A phenylalanine near the start of the target's chain stands out at this site, ringed by side chains from a strand and two helices of the binder. The target is a PARP-type domain-containing protein, possibly just one domain of it, and its partner is a 91-residue minibinder. Every verdict on binding comes from a predicted score for the interface, and the structures too are computed rather than measured.

Target: MFISETKHTARKAHRCDYCRGTIPAGTSYLNISGKWQGDFYSARGHTDCRDLWLALYDEYADHGEGMAFDLPEVISDLVSPQEAQESLDAQRGYFPHAVNRLEWSLRRWLADDDAEGGAHV

Starting binder: GLIFLFFLGGDRSYLSEEEFLEFYRAIERGRAGPVFREFLELIAHNRSRDDDEDPEDVLEEILESSDEPEAERALRRQFDEAYRERLRRRQ

Co-folded model of the target and the binder:
């Protein structure tokens, strides 16, 4: 995995590729580019979502392959809703807005586990 | 973990250990130029994206505005320092 990042100011609204939330026009964000098997890929992200991604890297990264930017997909593919909520709760004090946006993007998946969880009978 | 490198006035790069070691071995074999080119291409793509500029035009501008041999040596020094830091953490 090989990534470069540069800070930009949004000229129009963008979608954050980390959390799937909105980057409003006129706000600062990160352009992020990577190379994988000779192909360029690129993403845009909130700065705090990038920091959350870095904080989660060692927990979720595949050895030698790295980690995808799309945190809802990474989390829902690798852990249970309960494990995800525990991980996000651990990060909330450091990245409250990124965690809030990520919880919103995962809301249906997290709610399905709560509805099916025996601990809430 | 990730290895962080800073290049060209603050563009931060992240490398997995596997990619870092692959590039480090290429530099040891005297192929620092190709590694430097990989970094520049990635930075140029990143900088061109919102302005609809051709990445090749951005790359040419970066090369024209920098002392390329000195920038390549600076990148090599960062690789050497990151490698020594990695060894120190594994003791």
């Amino acid at each position: 995995m090989f990534i470069s990042e540069t800070k930009h100011t949004a000229r129009k609204a963008h979608r954050c590729d980390y959390c799937r939330g909105t980057i409003p026009a006129g706000t600062s964000y990160l352009n992020i580019s990577g190379k994988w098997q000779g192909d360029f890929y690129s993403a845009r992200g909130h700065t705090d979502c990038r920091d959350l991604w870095l904080a989660l890297y060692d927990e979720y990264a595949d050895h030698g392959e790295g980690m995808a930017f799309d945190l809802p997909e990474v989390i829902s593919d690798l852990v249970s809703p309960q494990e995800a909520q525990e991980s996000l709760d651990a990060q909330r004090g450091y990245f409250p807005h990124a965690v809030n946006r990520l919880e919103w993007s995962l809301r249906r998946w997290l709610a399905d586990d709560d509805a099916e969880g025996g601990a809430h009978v | 973990g990730l290895i962080f490198l800073f290049f060209l006035g603050g563009d931060r790069s992240y490398l997995s250990e596997e990619e870092f070691l692959e590039f480090y071995r290429a530099i040891e074999r005297g192929r620092a130029g190709p590694v430097f080119r990989e970094f520049l291409e990635l930075i140029a793509h990143n900088r061109s994206r919102d302005d609809d500029e051709d990445p090749e035009d951005v790359l040419e501008e970066i090369l024209e505005s920098s002392d390329e041999p000195e920038a390549e040596r600076a990148l090599r020094r960062q690789f050497d320092e990151a490698y020594r830091e990695r060894l120190r953490r594994r003791q």

That phenylalanine is target F2. Replacements are always in the binder, and each design builds on the running best, initially the starting sequence.

## Design 1: S16→D

Q: What does S16→D do in the loop after the second strand?

A: It is predicted to boost binding and becomes the running best. Like serine, aspartate packs against target M1 and hydrogen-bonds to its backbone. The negative charge may suit the target's nearby amino terminus, though no new contact explains the gain.

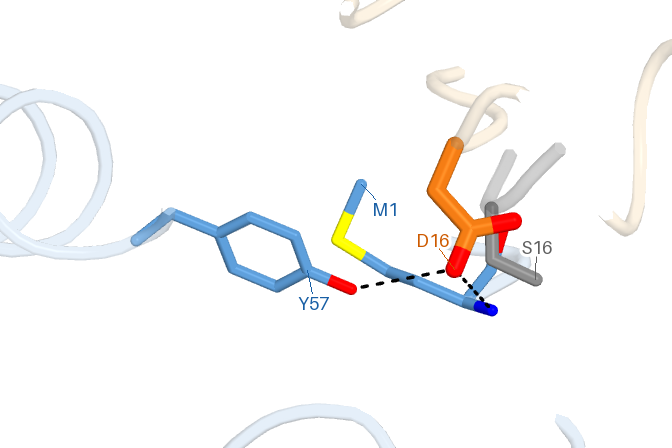
S16→D beside target M1 and Y57, with the old side chain gray, the new one orange and target residues blue. Here and below, any dashes link polar atoms that lie close in one sampled model; only those that persist from model to model count as bonds in the text.

## Design 2: F23→L

Q: How does F23→L fare in the first helix?

A: It is inferior by the score, so F23 stays. The phenylalanine rests against target F2, whereas the leucine variant cannot be placed reliably. A smaller, nonaromatic side chain may fit that ring less well.

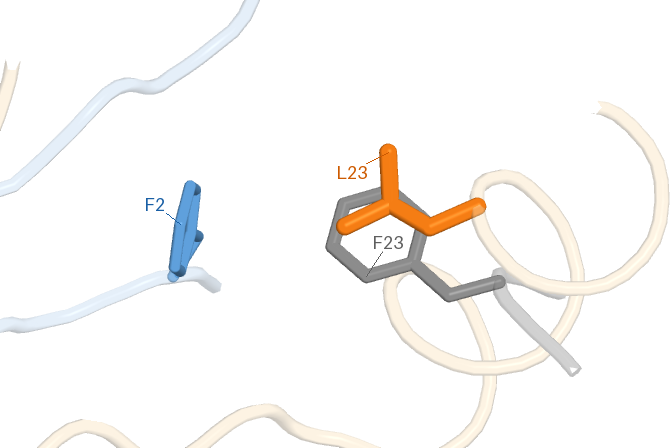
F23→L beside target F2.

## Design 3: Y14→F

Q: What happens when Y14→F removes a hydroxyl from the second strand?

A: The replacement is predicted to be deleterious and is dropped. Backbone pairing with target I3 survives, but the hydrogen bond to target E5 disappears, along with packing against target I3 and L54. The hydroxyl probably helps hold the ring in place.

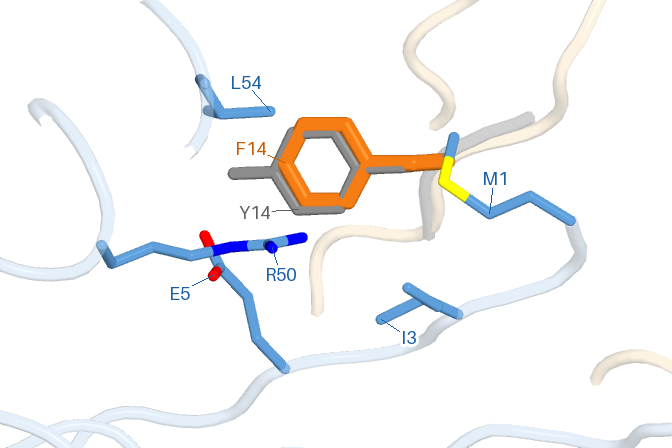
Y14→F among target I3, E5, R50 and L54.

## Design 4: R12→A

Q: What follows from R12→A, just before the second strand?

A: It is predicted to be neutral, and R12 stays. Alanine gives up the salt bridge and packing with target E5, keeps the backbone pairing, and adds a backbone hydrogen bond to target S4. The arginine side chain appears dispensable.

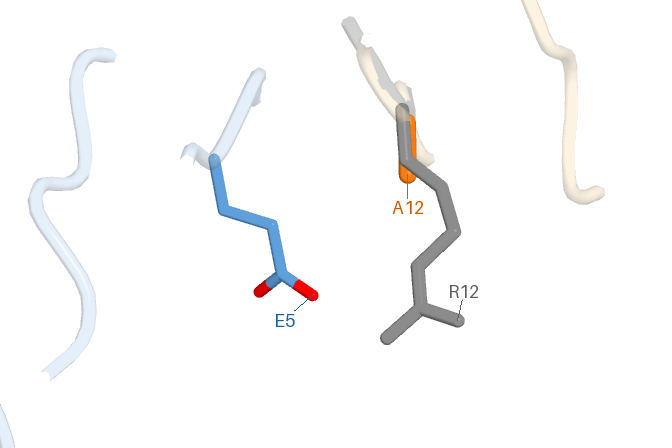
R12→A beside target E5.

## Design 5: I3→V and F39→Y

Q: How do I3→V in the first strand and F39→Y in the second helix fare together?

A: They are predicted to diminish binding, and neither is kept. Binder I3 touches target M1 and Y57, and F39 touches target F2, while the variant's placement is uncertain. Either the shorter side chain or the added hydroxyl could disturb nonpolar packing.

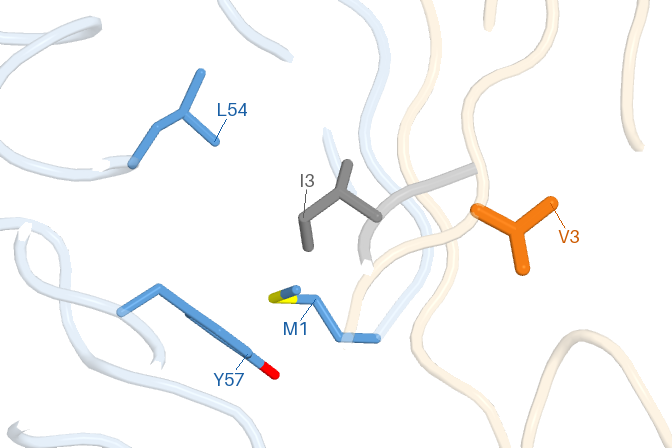
I3→V near target M1, L54 and Y57.

## Design 6: D16→V and L42→T

Q: What about D16→V in the loop, with L42→T in the second helix?

A: This design is far inferior by the score and is discarded. Binder D16 engages target M1, and L42 nestles among target F2, I3, S4, S33, G34 and F40. No dependable arrangement emerges for the variant. Small, polar threonine may underfill leucine's space, but valine could share the blame.

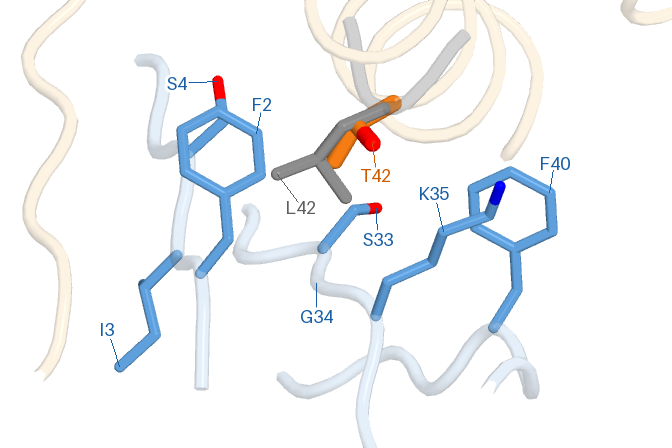
L42→T among target F2, S4, S33 and F40.

## Design 7: H45→L and N46→H

Q: What do H45→L and N46→H do late in the second helix?

A: The pair is predicted to be strongly deleterious, so the running best stands. There, H45 contacts target S33 and F40, while N46 hydrogen-bonds to target T6, N31 and S33. The new contacts are unresolved, but leucine's side chain cannot hydrogen-bond, and a ring at position 46 may crowd this polar network.

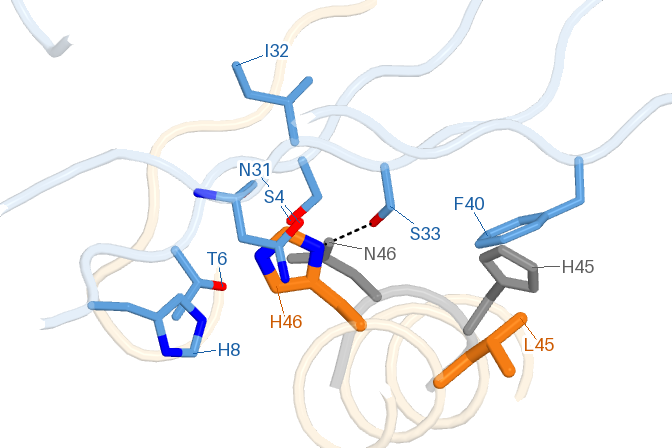
H45→L and N46→H near target T6, N31, S33 and F40.

## Design 8: I3→L and N46→I

Q: What comes of pairing I3→L in the first strand with N46→I in the second helix?

A: Predicted binding diminishes sharply, and both are dropped. The model offers no trustworthy placement. Isoleucine lacks the amide that N46 presents to target T6 and S33, a plausible cost, although leucine could also alter packing against target M1 and Y57.

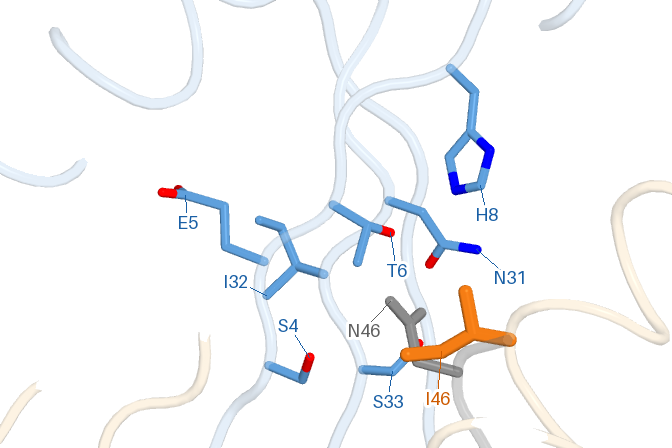
N46→I near target T6, N31 and S33.

## Design 9: N46→S and D54→S

Q: How does the binder respond to N46→S, with D54→S in the following loop?

A: The combination is predicted to be beneficial, and both carry forward. S46 retains a hydrogen bond to target T6, fits against target S4 and E5, and uses its backbone to bond with target H8, N31 and S33. Its small size may let the helix settle closer. Position 54 has no lasting target contact before or after, but its contribution cannot be excluded.

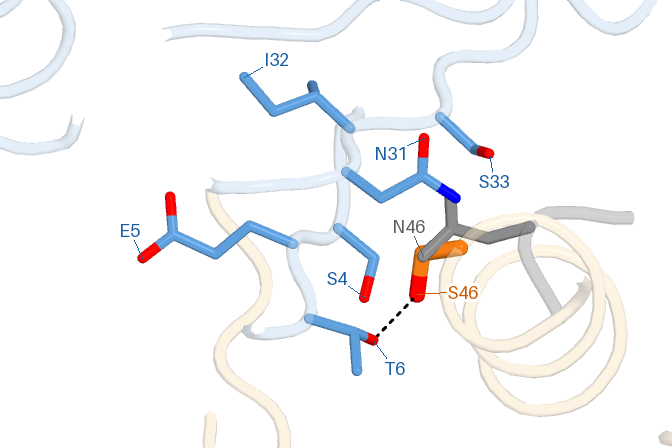
N46→S among target S4, E5, T6, N31 and S33.

## Design 10: L15→Q and S46→R

Q: What is the effect of L15→Q in the second strand plus S46→R in the second helix?

A: By the score, the design is much inferior, and it is set aside. Its binding geometry is uncertain. Glutamine puts a polar group where L15 meets target F2, and arginine may be too long for serine's niche beside target S4 and T6. Either could be responsible.

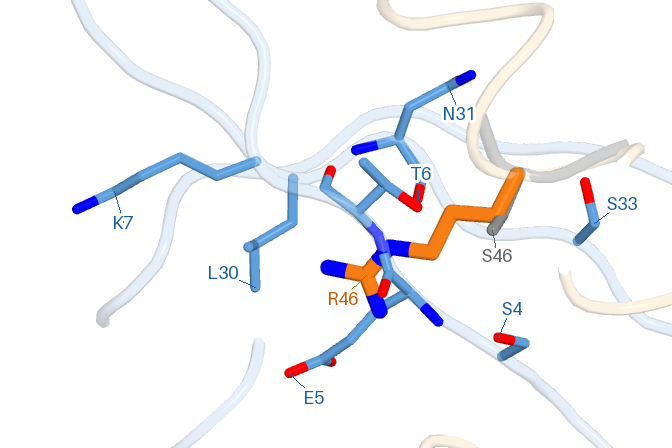
S46→R laid onto the earlier design's pose, near target S4, T6, N31 and S33.

## Design 11: G1→N

Q: What does G1→N do at the binder's amino terminus?

A: It is predicted to diminish binding, so G1 stays. Glycine's backbone hydrogen bond to target D58 gives way to a hydrogen bond and packing with target H63. Binder S46 also gains hydrogen bonds, so the contacts alone do not explain the loss.

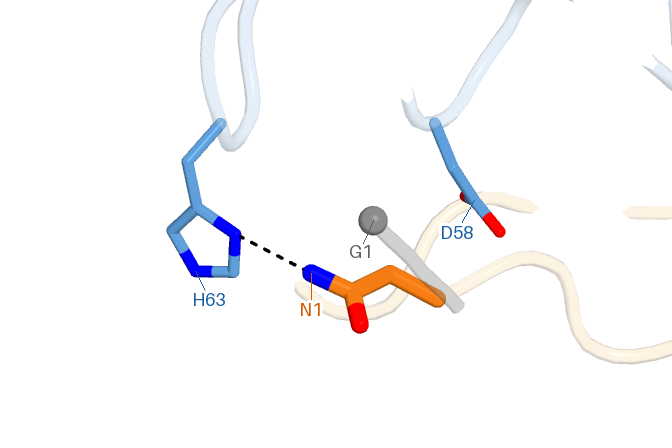
G1→N near target D58 and H63.

## Design 12: D16→S and R47→K

Q: How do D16→S in the loop and R47→K at the second helix's end fare?

A: Together they are predicted to be highly deleterious, and neither is retained. S16 keeps its hydrogen bonds to target M1 but loses the packing, while lysine touches target T6 as arginine does. Binder D11 also loses its hydrogen bond to target T6. Undoing design 1 probably contributes, but lysine's share is unknown.

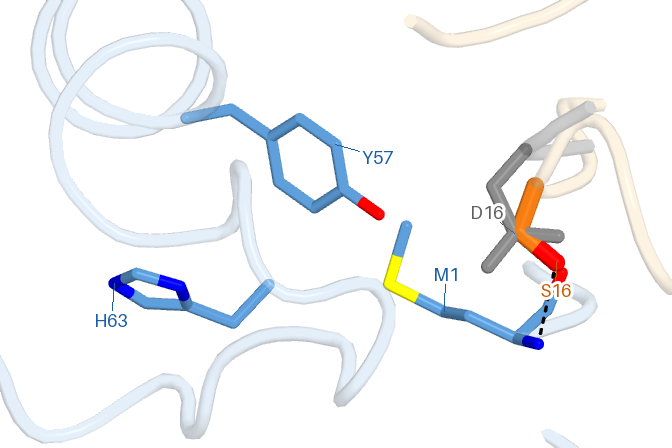
D16→S near target M1, Y57 and H63.

## Design 13: S13→V

Q: What happens with S13→V in the second strand?

A: Superior by the score, this becomes the running best. Serine's hydrogen bond to target S4 is exchanged for packing against target F2. Valine suits strands and offers the ring a nonpolar surface, which apparently outweighs the loss of salt bridges elsewhere to target E5 and K35.

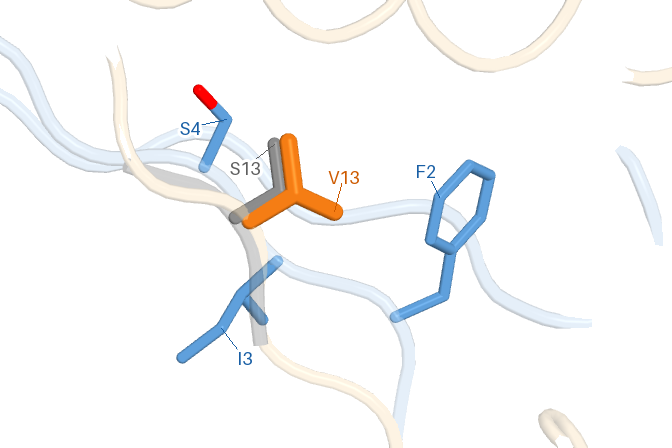
S13→V beside target F2, I3 and S4.

## Design 14: F7→P and E19→V

Q: What results from F7→P in a loop and E19→V in the first helix?

A: The pair is predicted to boost binding and carries forward. E19 lies against target M1, whereas valine joins the cluster around target F2. Binder L2 also takes over from binder I3 against target M1 and Y57. Position 7 makes no persistent target contact in either form, but proline may reshape the loop, so the credit cannot be divided.

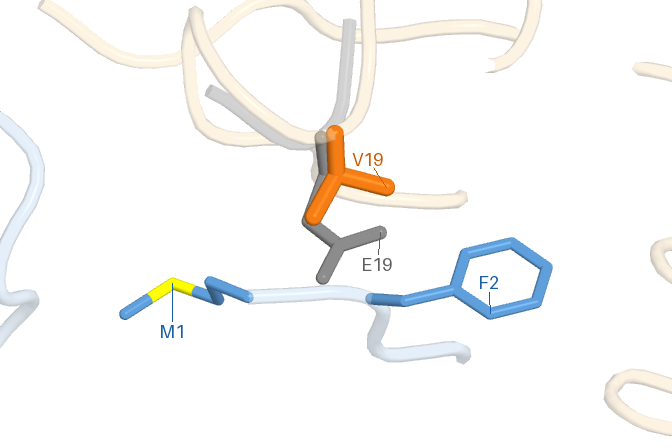
E19→V beside target M1 and F2.

## Design 15: S46→N

Q: What does S46→N, restoring the second helix's original residue, do now?

A: It is predicted to be deleterious, and S46 stays. Asparagine hydrogen-bonds to target S4, T6, N31 and S33, but serine's backbone bond to target H8 is lost. Binder D11 and R47 also lose contacts with target T6. This single replacement suggests that the smaller residue lets its neighbors fit better.

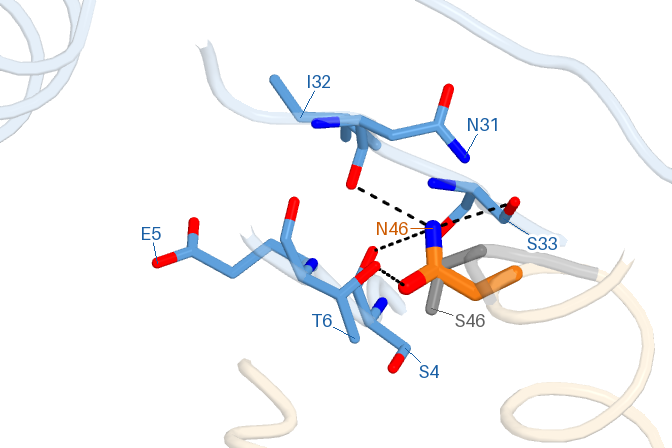
S46→N among target S4, T6, N31 and S33.

## Design 16: F39→I

Q: How does F39→I fare in the second helix?

A: The score is essentially unchanged, and F39 is retained. Both side chains lean on target F2, suggesting that nonpolar bulk is enough here, even without a ring.

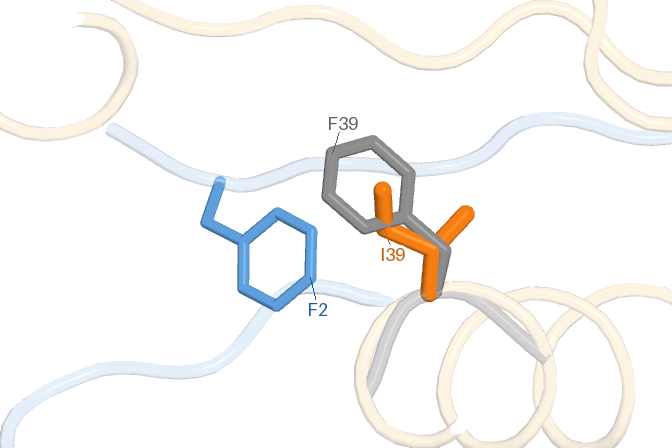
F39→I beside target F2.

## Design 17: R12→Y

Q: What does R12→Y do in the loop before the second strand?

A: The prediction is neutral, so the running best stands. Tyrosine hydrogen-bonds to target E5 and R50 and removes a positive charge near the latter. Backbone pairing and packing with target E5 are lost, so gains and losses may cancel.

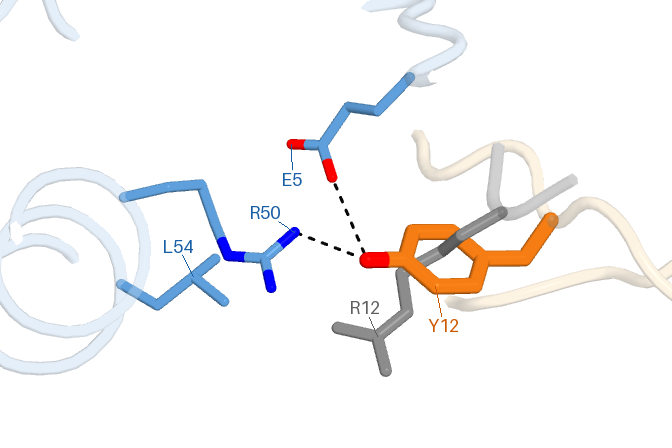
R12→Y near target E5, R50 and L54.

## What this target wants

The overall best is design 14, far superior to the start by the score, with a confidently predicted interface. It carries F7→P, S13→V, S16→D, E19→V, N46→S and D54→S.

Final binder: GLIFLFPLGGDRVYLDEEVFLEFYRAIERGRAGPVFREFLELIAHSRSRDDDESPEDVLEEILESSDEPEAERALRRQFDEAYRERLRRRQ

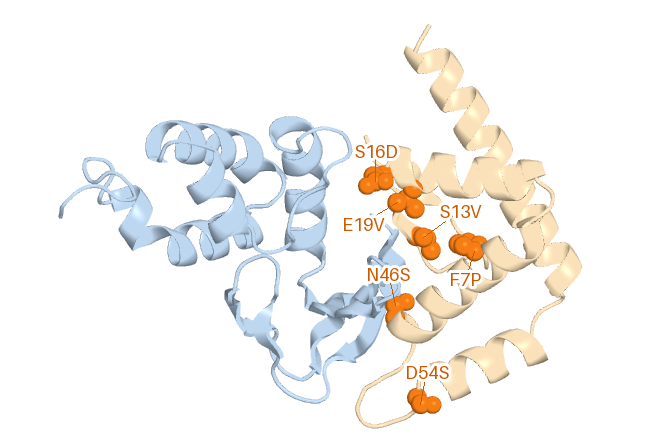
The final complex, with the target pale blue, the binder pale orange and side chains that differ from the start as orange spheres.

The predictions favor a nonpolar collar around target F2, built from binder V13, L15, V19, F23, F39 and L42. Position 23 prefers phenylalanine to leucine, while 39 accepts isoleucine. Along the paired backbones, they favor tyrosine at binder position 14, with its hydroxyl reaching target E5, and aspartate at 16 beside target M1. Binder position 12 is tolerant, and position 1 prefers glycine to asparagine.

Against target S4, T6, N31 and S33, the predictions favor a small, polar serine at binder position 46. They argue against bulky residues there and against polar replacements in the collar, although both warnings rest on paired replacements.